Student: The target is a heavy-metal-associated domain-containing protein from Pseudoflavonifractor, and the binder is an 84-residue minibinder.
Target sequence: MDSQHAYFSIANLNGTRGAAQIMQQLNTTPGVLSVQVSIRRQQVAVQYDASGIQQPQIRQKLSDMGYQSSTALSF
Starting binder sequence: SSESMKKLAAAVKKLKKKKADELSKADLEELAKLATDAYNDNPKSLHAQGIKKAAAILKRVIKNGGKISKKDLSDVKNNLRYID

Modelled complex:
């Protein structure tokens, strides 16, 4: 297992229903290990197994849900 | 619910400033207790999954002698990233 973390800024992340959708869809995606969402910060943090999924596939999942995303820097 | 989450948030803020070798077993035990209390108070919150995962990592590290690795600390910080 090759555990990695990725952070995304999400445009138009509205309300608890949107956050719950993102959590459900990503947590059921093979290779995704954990998901954290901040409505206030408009951000998603994803831990994933890089041998099973990559960041472009995670971003495609967000796009399929109707979100525009960009990579956020984590310090 | 609100009080336990506030206590956890304060502890997370302090945690974010620390390296792995700056955390004692007692520090990890306190954080695990705060995470467990917050989870038990609101197990259906948006943050509950992260809190539960962080608590599980902390309890395992404590059981194994209380010396947290850089990787395990990173995982704990990431699972609690949005607790504020």
């Amino acid at each position: 297992m090759d555990s990695q973390h990725a952070y995304f800024s999400i445009a138009n992340l509205n309300g608890t229903r949107g956050a719950a959708q993102i959590m459900q869809q990503l947590n059921t995606t093979p290779g995704v290990l954990s998901v954290q969402v901040s409505i206030r910060r408009q951000q998603v943090a994803v831990q994933y197994d890089a041998s099973g999924i990559q960041q472009p596939q995670i971003r495609q999942k967000l796009s399929d849900m109707g979100y525009q995303s960009s990579t956020a820097l984590s310090f | 619910s609100s009080e336990s989450m506030k206590k956890l948030a304060a502890a997370v803020k302090k945690l974010k400033k620390k390296k792995a070798d700056e955390l004692s077993k007692a520090d990890l035990e306190e954080l695990a207790k705060l995470a467990t209390d917050a989870y038990n108070d609101n197990p259906k919150s948006l943050h509950a999954q992260g809190i539960k995962k962080a608590a599980a990592i902390l309890k395992r590290v404590i059981k194994n002698g209380g010396k947290i690795s850089k990787k395990d600390l990173s995982d704990v910080k990431n699972n609690l990233r949005y607790i504020d």
The structures and binding results we discuss all come from computation; none was measured in a laboratory. The first step is R81K, in the loop at the binder's C-terminal end. What does R81 touch, and would one anticipate the R81K variant to be predicted to bind the target less well than the working design?

Tutor: R81 packs against the target's Y7. Yes, much weaker binding is predicted, so the starting design stays the working design. The model finds no placement of K81 that can be trusted, so there are no new contacts to read. Lysine keeps the positive charge, so lost charge can't be the explanation; this result stays unexplained.

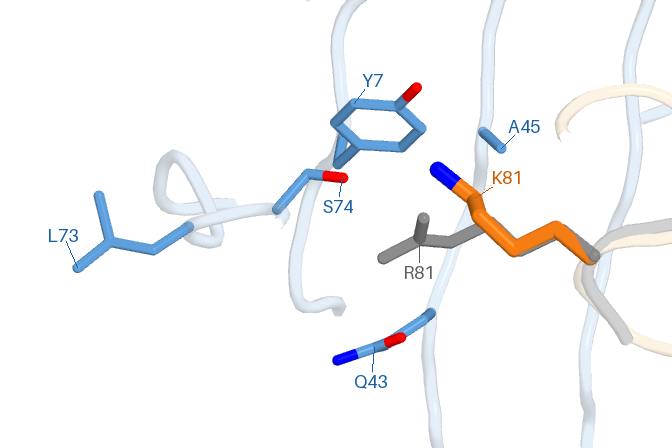
R81K, with the old side chain gray, the new one orange and target residues including Y7, Q43 and A45 blue, laid onto the earlier design's pose. Dashes in these pictures mark polar contacts in a single prediction; some don't hold up in repeat predictions, and the text doesn't count them.

Student: Next, two mutations together in that loop: R81S and D84N. What do they do to the predicted strength of the complex?

Tutor: R81 packs on the target's Y7, while D84 forms a salt bridge with the target's R40 and R41. The pair is predicted to weaken the complex severely, and it is dropped. Again no reliable pose comes out. One plausible reason is that asparagine has no charge to offer two arginines, but serine is also much smaller than arginine, and the step can't separate the two changes.

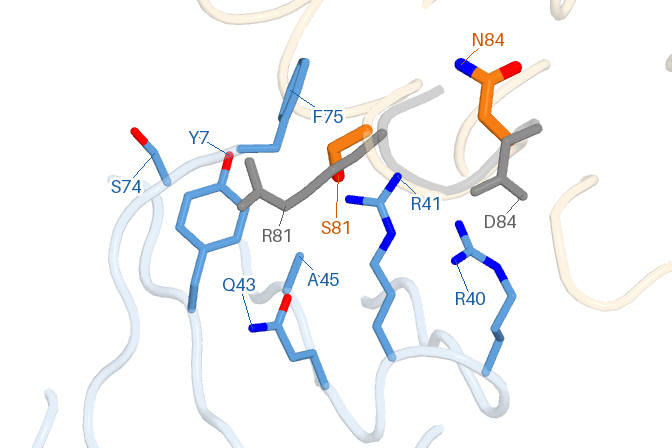
R81S and D84N, with target residues including Y7, R40 and R41.

Student: Then L46W with R81E. L46 is in the loop before helix 3. Can you estimate whether the pair improves, impairs or maintains predicted binding?

Tutor: L46 packs on the target's A19 and M23, and R81 on its Y7. The pair likely impairs binding, and by a large margin in the predictions, so the working design is unchanged. The model gives no dependable contacts for W46 or E81. Tryptophan may be too bulky beside A19 and M23, yet R81E also reverses a charge, so the blame can't be assigned.

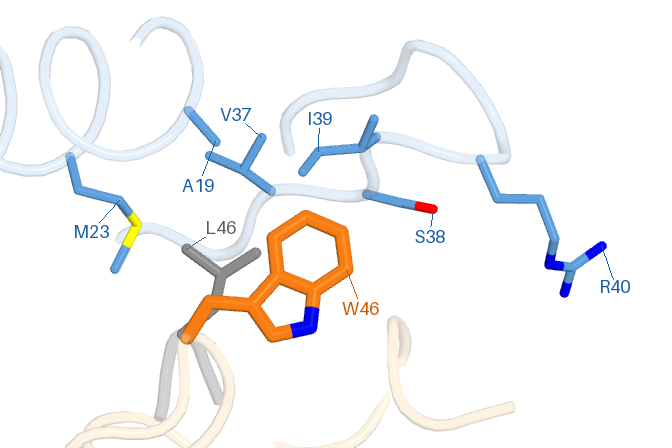
L46W beside target residues including A19, M23 and I39, laid onto the earlier design's pose.

Student: What about another mutation at the same place, L46I alone? Would swapping the working design for it improve our predicted hit against the target?

Tutor: L46 still starts out packed on the target's A19 and M23. No, it's predicted to be a lateral change, about equal, and the working design stays as it was. I46 packs on the target's I39 instead. Both side chains are greasy and the same size, which probably explains why trading one set of contacts for another costs little.

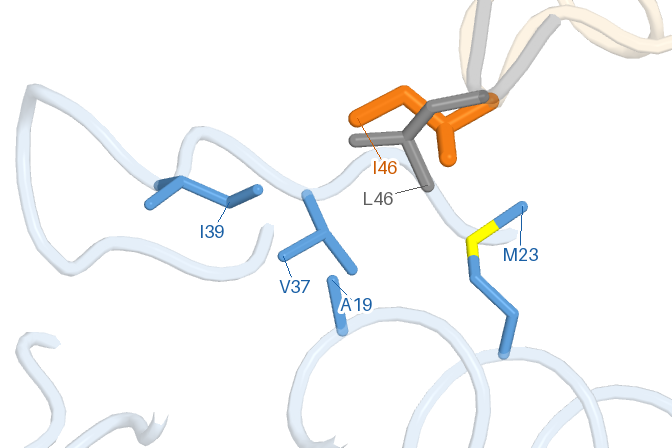
L46I, with the target's A19, M23, V37 and I39.

Student: Now H47Q, at the start of helix 3, together with R81K. Is binding predicted to be lost with this pair?

Tutor: Before the change, H47 only grazes the target's V37, and R81 packs on Y7. Binding isn't lost; it's predicted to improve, and both mutations are carried forward. Q47's side chain now hydrogen-bonds to the backbone of V37. K81 packs on Y7 and its side chain hydrogen-bonds to the backbone of F75. Nearby, N79 gains a hydrogen bond to the target's S34, while N78 gives up one to H5. The added polar contacts probably help. R81K did badly by itself, so it seems to need Q47 beside it, though H47Q alone is untested.

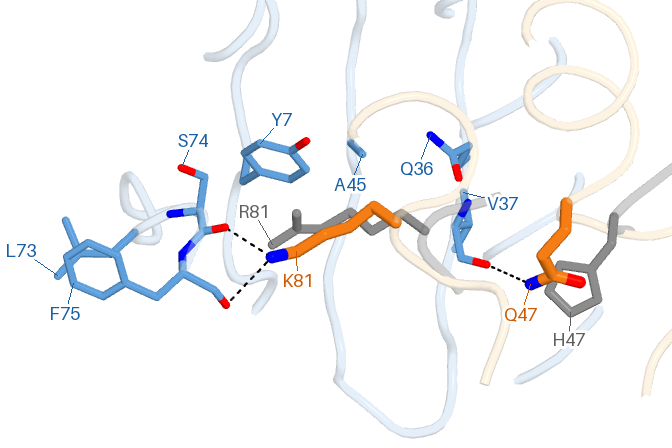
H47Q and R81K, with target residues including Y7, V37 and F75.

Student: So the working design now has Q47 and K81. Next is Y82Q, in the C-terminal loop. Is this variant predicted to bind less well?

Tutor: Y82 lies across much of the site: it packs on the target's Q36, V37, S38, R41, Q43, V44 and A45, and hydrogen-bonds to Q43. Yes, far weaker binding is predicted, and the mutation is rejected. No trustworthy pose exists for Q82. The likely loss is the broad aromatic ring, since glutamine is polar but has no ring to cover that surface.

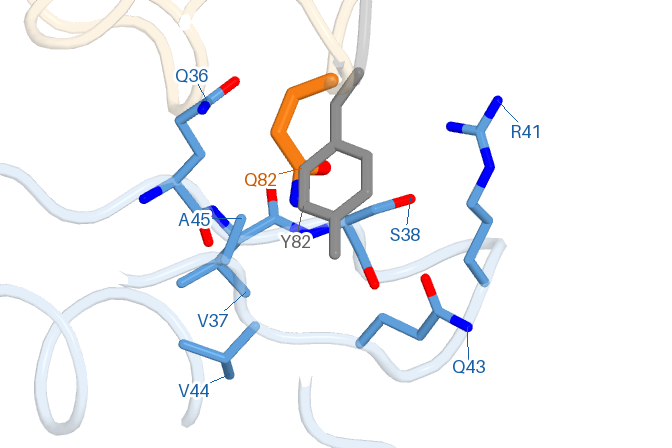
Y82Q, with target residues including V37, R41 and Q43, laid onto the earlier design's pose.

Student: Then K71E, in helix 4, plus D84G. What do they do to the predicted strength of the complex?

Tutor: K71's side chain hydrogen-bonds to the backbone of the target's S3, and D84 has its salt bridge with R40 and R41. Together the mutations are predicted to weaken the complex greatly, so neither is kept. The modelled contacts are too uncertain to use. Glycine has no charge to pair with the arginines, which may matter, but K71E changes a charge too, and the shares stay unknown.

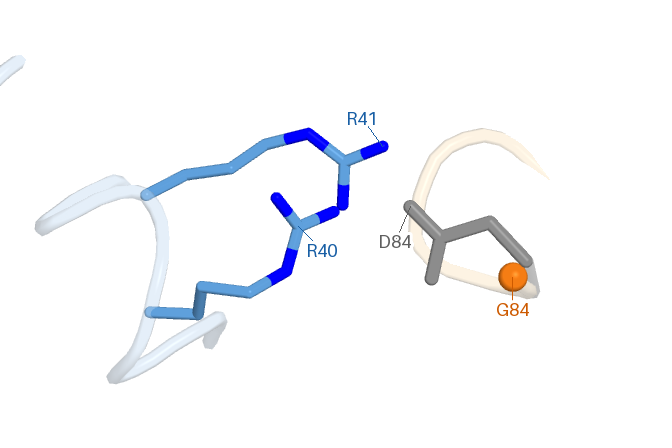
D84G near the target's R40 and R41, laid onto the earlier design's pose.

Student: Next, a single mutation in helix 4: D75S. Please estimate whether it improves, impairs or maintains predicted binding.

Tutor: D75 hydrogen-bonds to the target's H5. The change likely impairs binding, with a large predicted drop, and the working design keeps D75. S75 has no reliable pose. Serine can still hydrogen-bond, but it is shorter and uncharged, so it may be a poorer partner for H5.

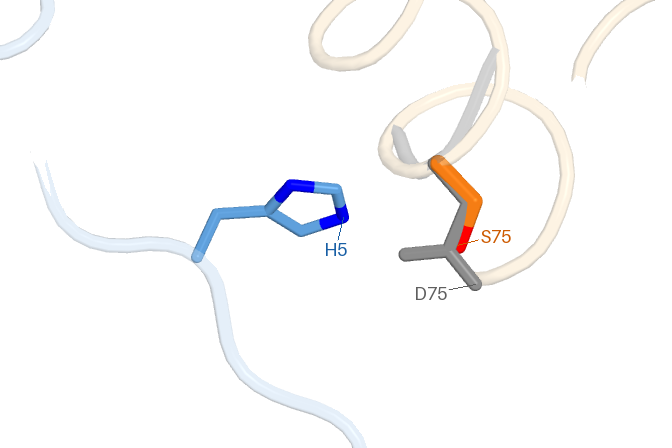
D75S beside the target's H5, laid onto the earlier design's pose.

Student: K53Y is in helix 3. Would swapping the working design for this variant improve our predicted hit?

Tutor: K53 packs on the target's S34. No, it's a setback, and a large one by prediction; K53 remains. Y53 can't be placed with confidence. Tyrosine replaces a flexible, charged chain with a bulky ring, which may fit badly beside a small serine.

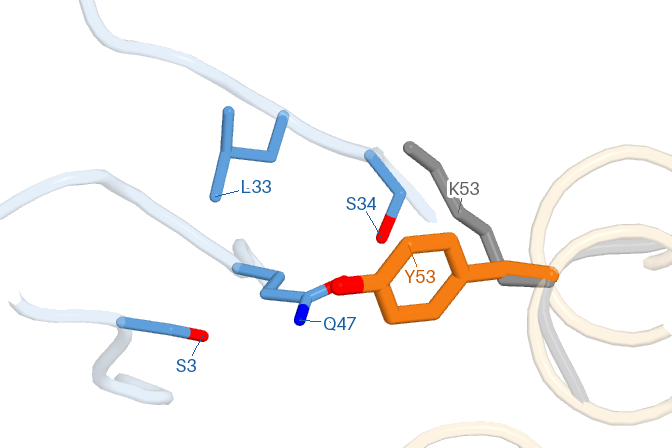
K53Y, with the target's S3, L33, S34 and Q47, laid onto the earlier design's pose.

Student: Now L46Y with Y82S. Is binding predicted to be lost?

Tutor: In the working design L46 packs on the target's A19, V37 and I39, and Y82 has its wide set of contacts plus the hydrogen bond to Q43. Yes, binding is predicted to decline sharply, and both are discarded. The model offers no confident contacts. Serine takes away the aromatic ring, as Y82Q did, so that loss probably contributes; what L46Y adds can't be told.

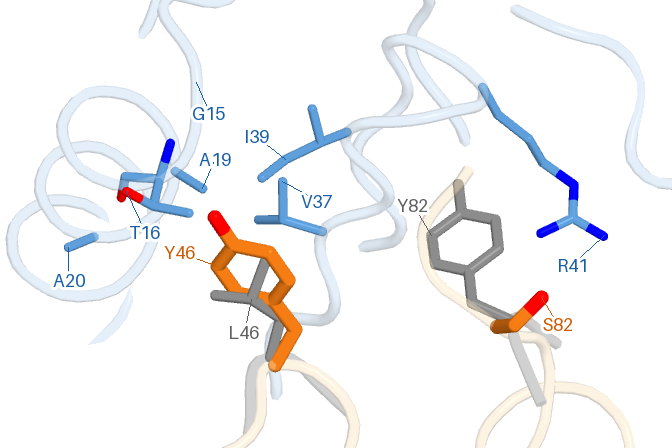
L46Y and Y82S, with target residues including A19, V37, I39 and R41, laid onto the earlier design's pose.

Student: Next, N78L in helix 4. Is it predicted to bind less well than the working design?

Tutor: N78 packs on the target's H5 and hydrogen-bonds to Y7, and its backbone hydrogen-bonds to Q36. No; better binding is predicted, and L78 is carried forward. L78 packs on H5, Y7, A45 and Q47. S74 gains a hydrogen bond to H5 and D75 one to Q47, though the binder's Q47 and Q49 lose theirs to the target's backbone. The likely gain is a greasy side chain covering more of the target's surface than the polar one did.

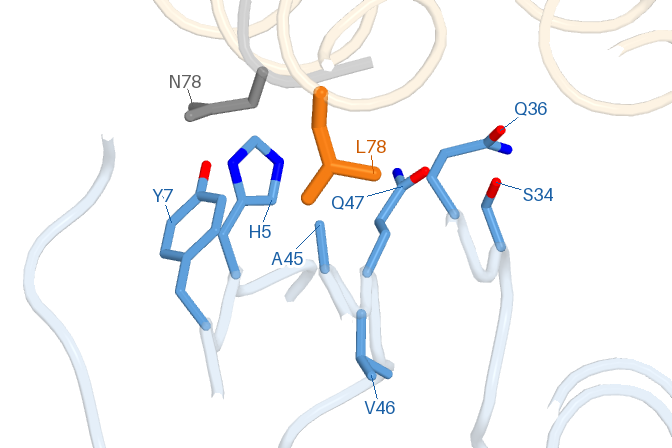
N78L, with target residues including H5, Y7, A45 and Q47.

Student: And its neighbor, N79S? What does that do to the predicted strength of the complex?

Tutor: N79 hydrogen-bonds to the target's S34. The mutation is predicted to weaken the complex badly, so N79 stays. There's no dependable pose for S79. Serine is polar too, but shorter, and perhaps can't keep that hydrogen bond.

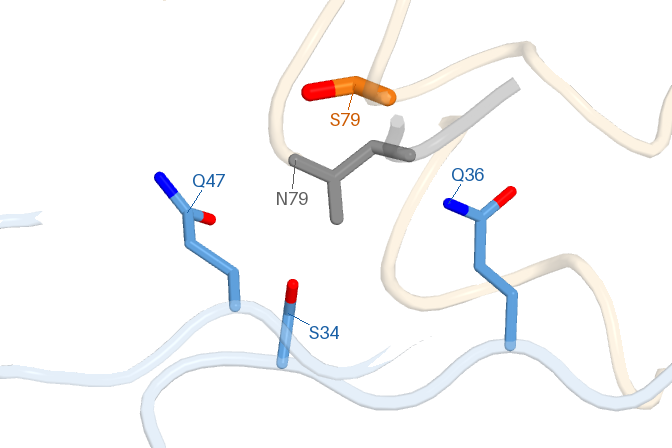
N79S, with the target's S34, Q36 and Q47.

Student: Back to position 82, with Y82F. Does it likely improve, impair or maintain predicted binding?

Tutor: Y82 packs on the target's Q36, V37, S38, R41, Q43 and A45, and hydrogen-bonds to Q43. The swap likely improves binding, according to the model, and F82 joins the working design. F82 keeps all that packing and adds V44 and F75, while the hydrogen bond to Q43 goes and K81 no longer packs on Y7. The ring seems to matter more here than the hydroxyl.

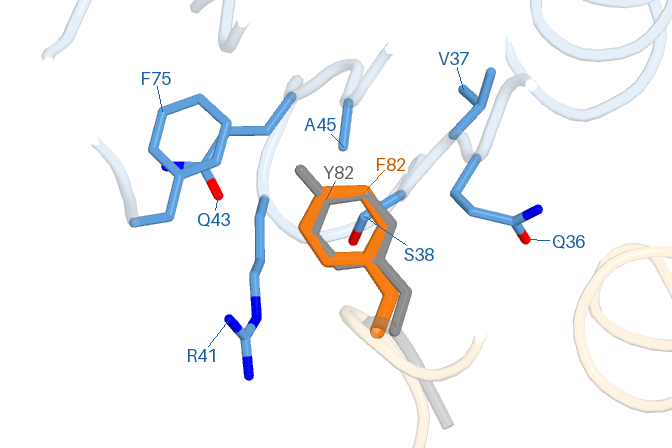
Y82F, with target residues including V37, R41, Q43 and F75.

Student: Now D75E together with K81Y. Would this variant improve our predicted hit?

Tutor: D75 hydrogen-bonds to the target's H5 and Q47. K81 packs on F75, and its side chain hydrogen-bonds to F75's backbone. No, it's predicted to be a severe setback, and the working design stands. E75 still hydrogen-bonds to H5 but not to Q47, and Y81 packs on Y7 instead of F75. K53 also loses its hydrogen bond to the backbone of L33, and L78 loses some packing. Those losses may outweigh the few new contacts, but which mutation causes them is unclear.

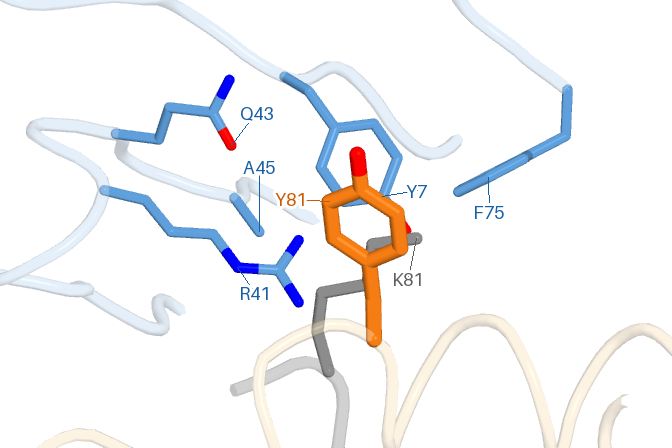
K81Y, with the target's Y7, R41, Q43, A45 and F75.

Student: Then K81E, a single mutation. Is binding predicted to be lost?

Tutor: K81 starts with the same packing and hydrogen bond at F75. Yes, binding is predicted to decline, plainly though less drastically than in many steps, and K81 is kept. Curiously, E81 gains a salt bridge with the target's R41 and contacts with Y7. It gives up both contacts with F75, and F82 stops packing there too. Perhaps that costs more than the new charge pair returns, but the contacts alone don't settle it.

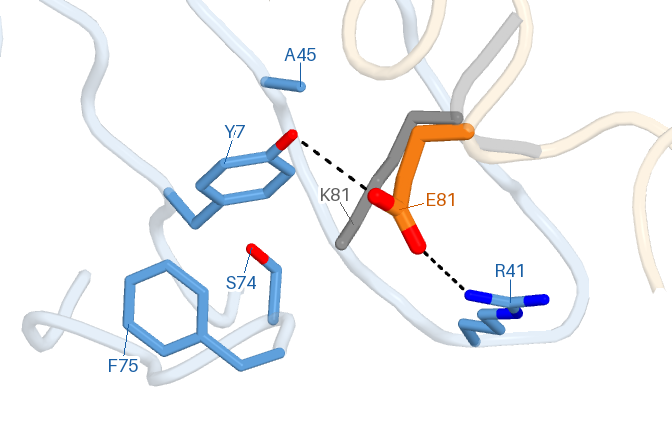
K81E, with the target's Y7, R41, A45, S74 and F75.

Student: Next, K53Y with F82S. Is this pair predicted to bind less well?

Tutor: K53's side chain hydrogen-bonds to the backbone of the target's L33, and F82 packs on eight target residues, from Q36 to F75. Yes, much weaker binding is predicted, and both mutations are dropped. No pose is reliable. Losing the ring at 82 is a likely factor, but K53Y also did badly alone, so the fault can't be divided.

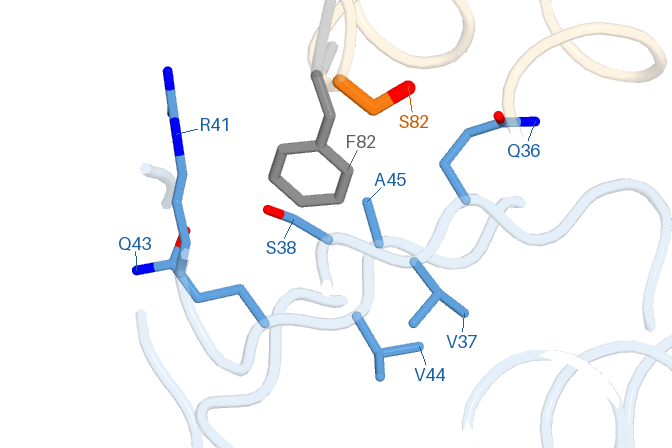
F82S, with target residues including V37, R41 and Q43, laid onto the earlier design's pose.

Student: Which design comes out best overall?

Tutor: The working design as it stood after Y82F. It differs from the start by H47Q, N78L, R81K and Y82F, and is predicted to bind far better than the start.
Final binder sequence: SSESMKKLAAAVKKLKKKKADELSKADLEELAKLATDAYNDNPKSLQAQGIKKAAAILKRVIKNGGKISKKDLSDVKLNLKFID

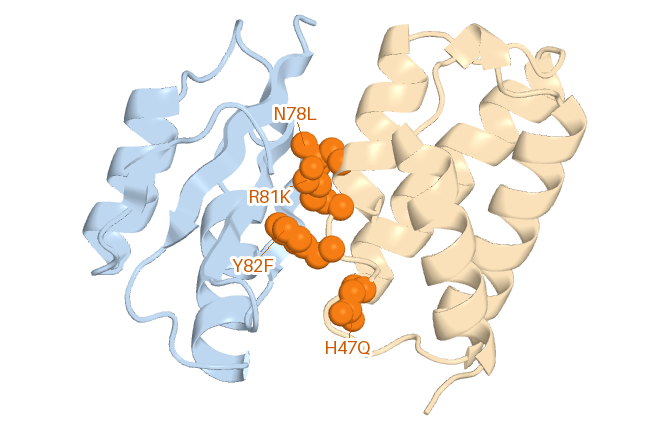
The whole final complex, with the target pale blue, the binder pale orange and the side chains that differ from the start as orange spheres.

Student: What does this target want from a binder, then?

Tutor: The predictions favor an aromatic residue at 82, lying over the strand residues around V37 and Q43. Phenylalanine beats tyrosine there, glutamine fails, and serine fails in both pairs that include it. At 78 they favor greasy leucine over asparagine, against H5 and A45. Position 46 also suits a medium-sized greasy residue: leucine and isoleucine come out about equal, while the pairs containing tryptophan or tyrosine do badly.

Around that core, keep the polar residues that fit. D75 serves H5 and Q47, and N79 serves S34; serine is a poor stand-in for either. K53 is better left as lysine than made tyrosine. An acid at 84 suits R40 and R41, though its replacements were tried only alongside other mutations. At 81, lysine works alongside Q47 but not with the original H47, and glutamate is worse despite its attraction to R41. So avoid shrinking the ring at 82, and don't assume that an extra salt bridge, or a mutation that helped in one background, will help in another.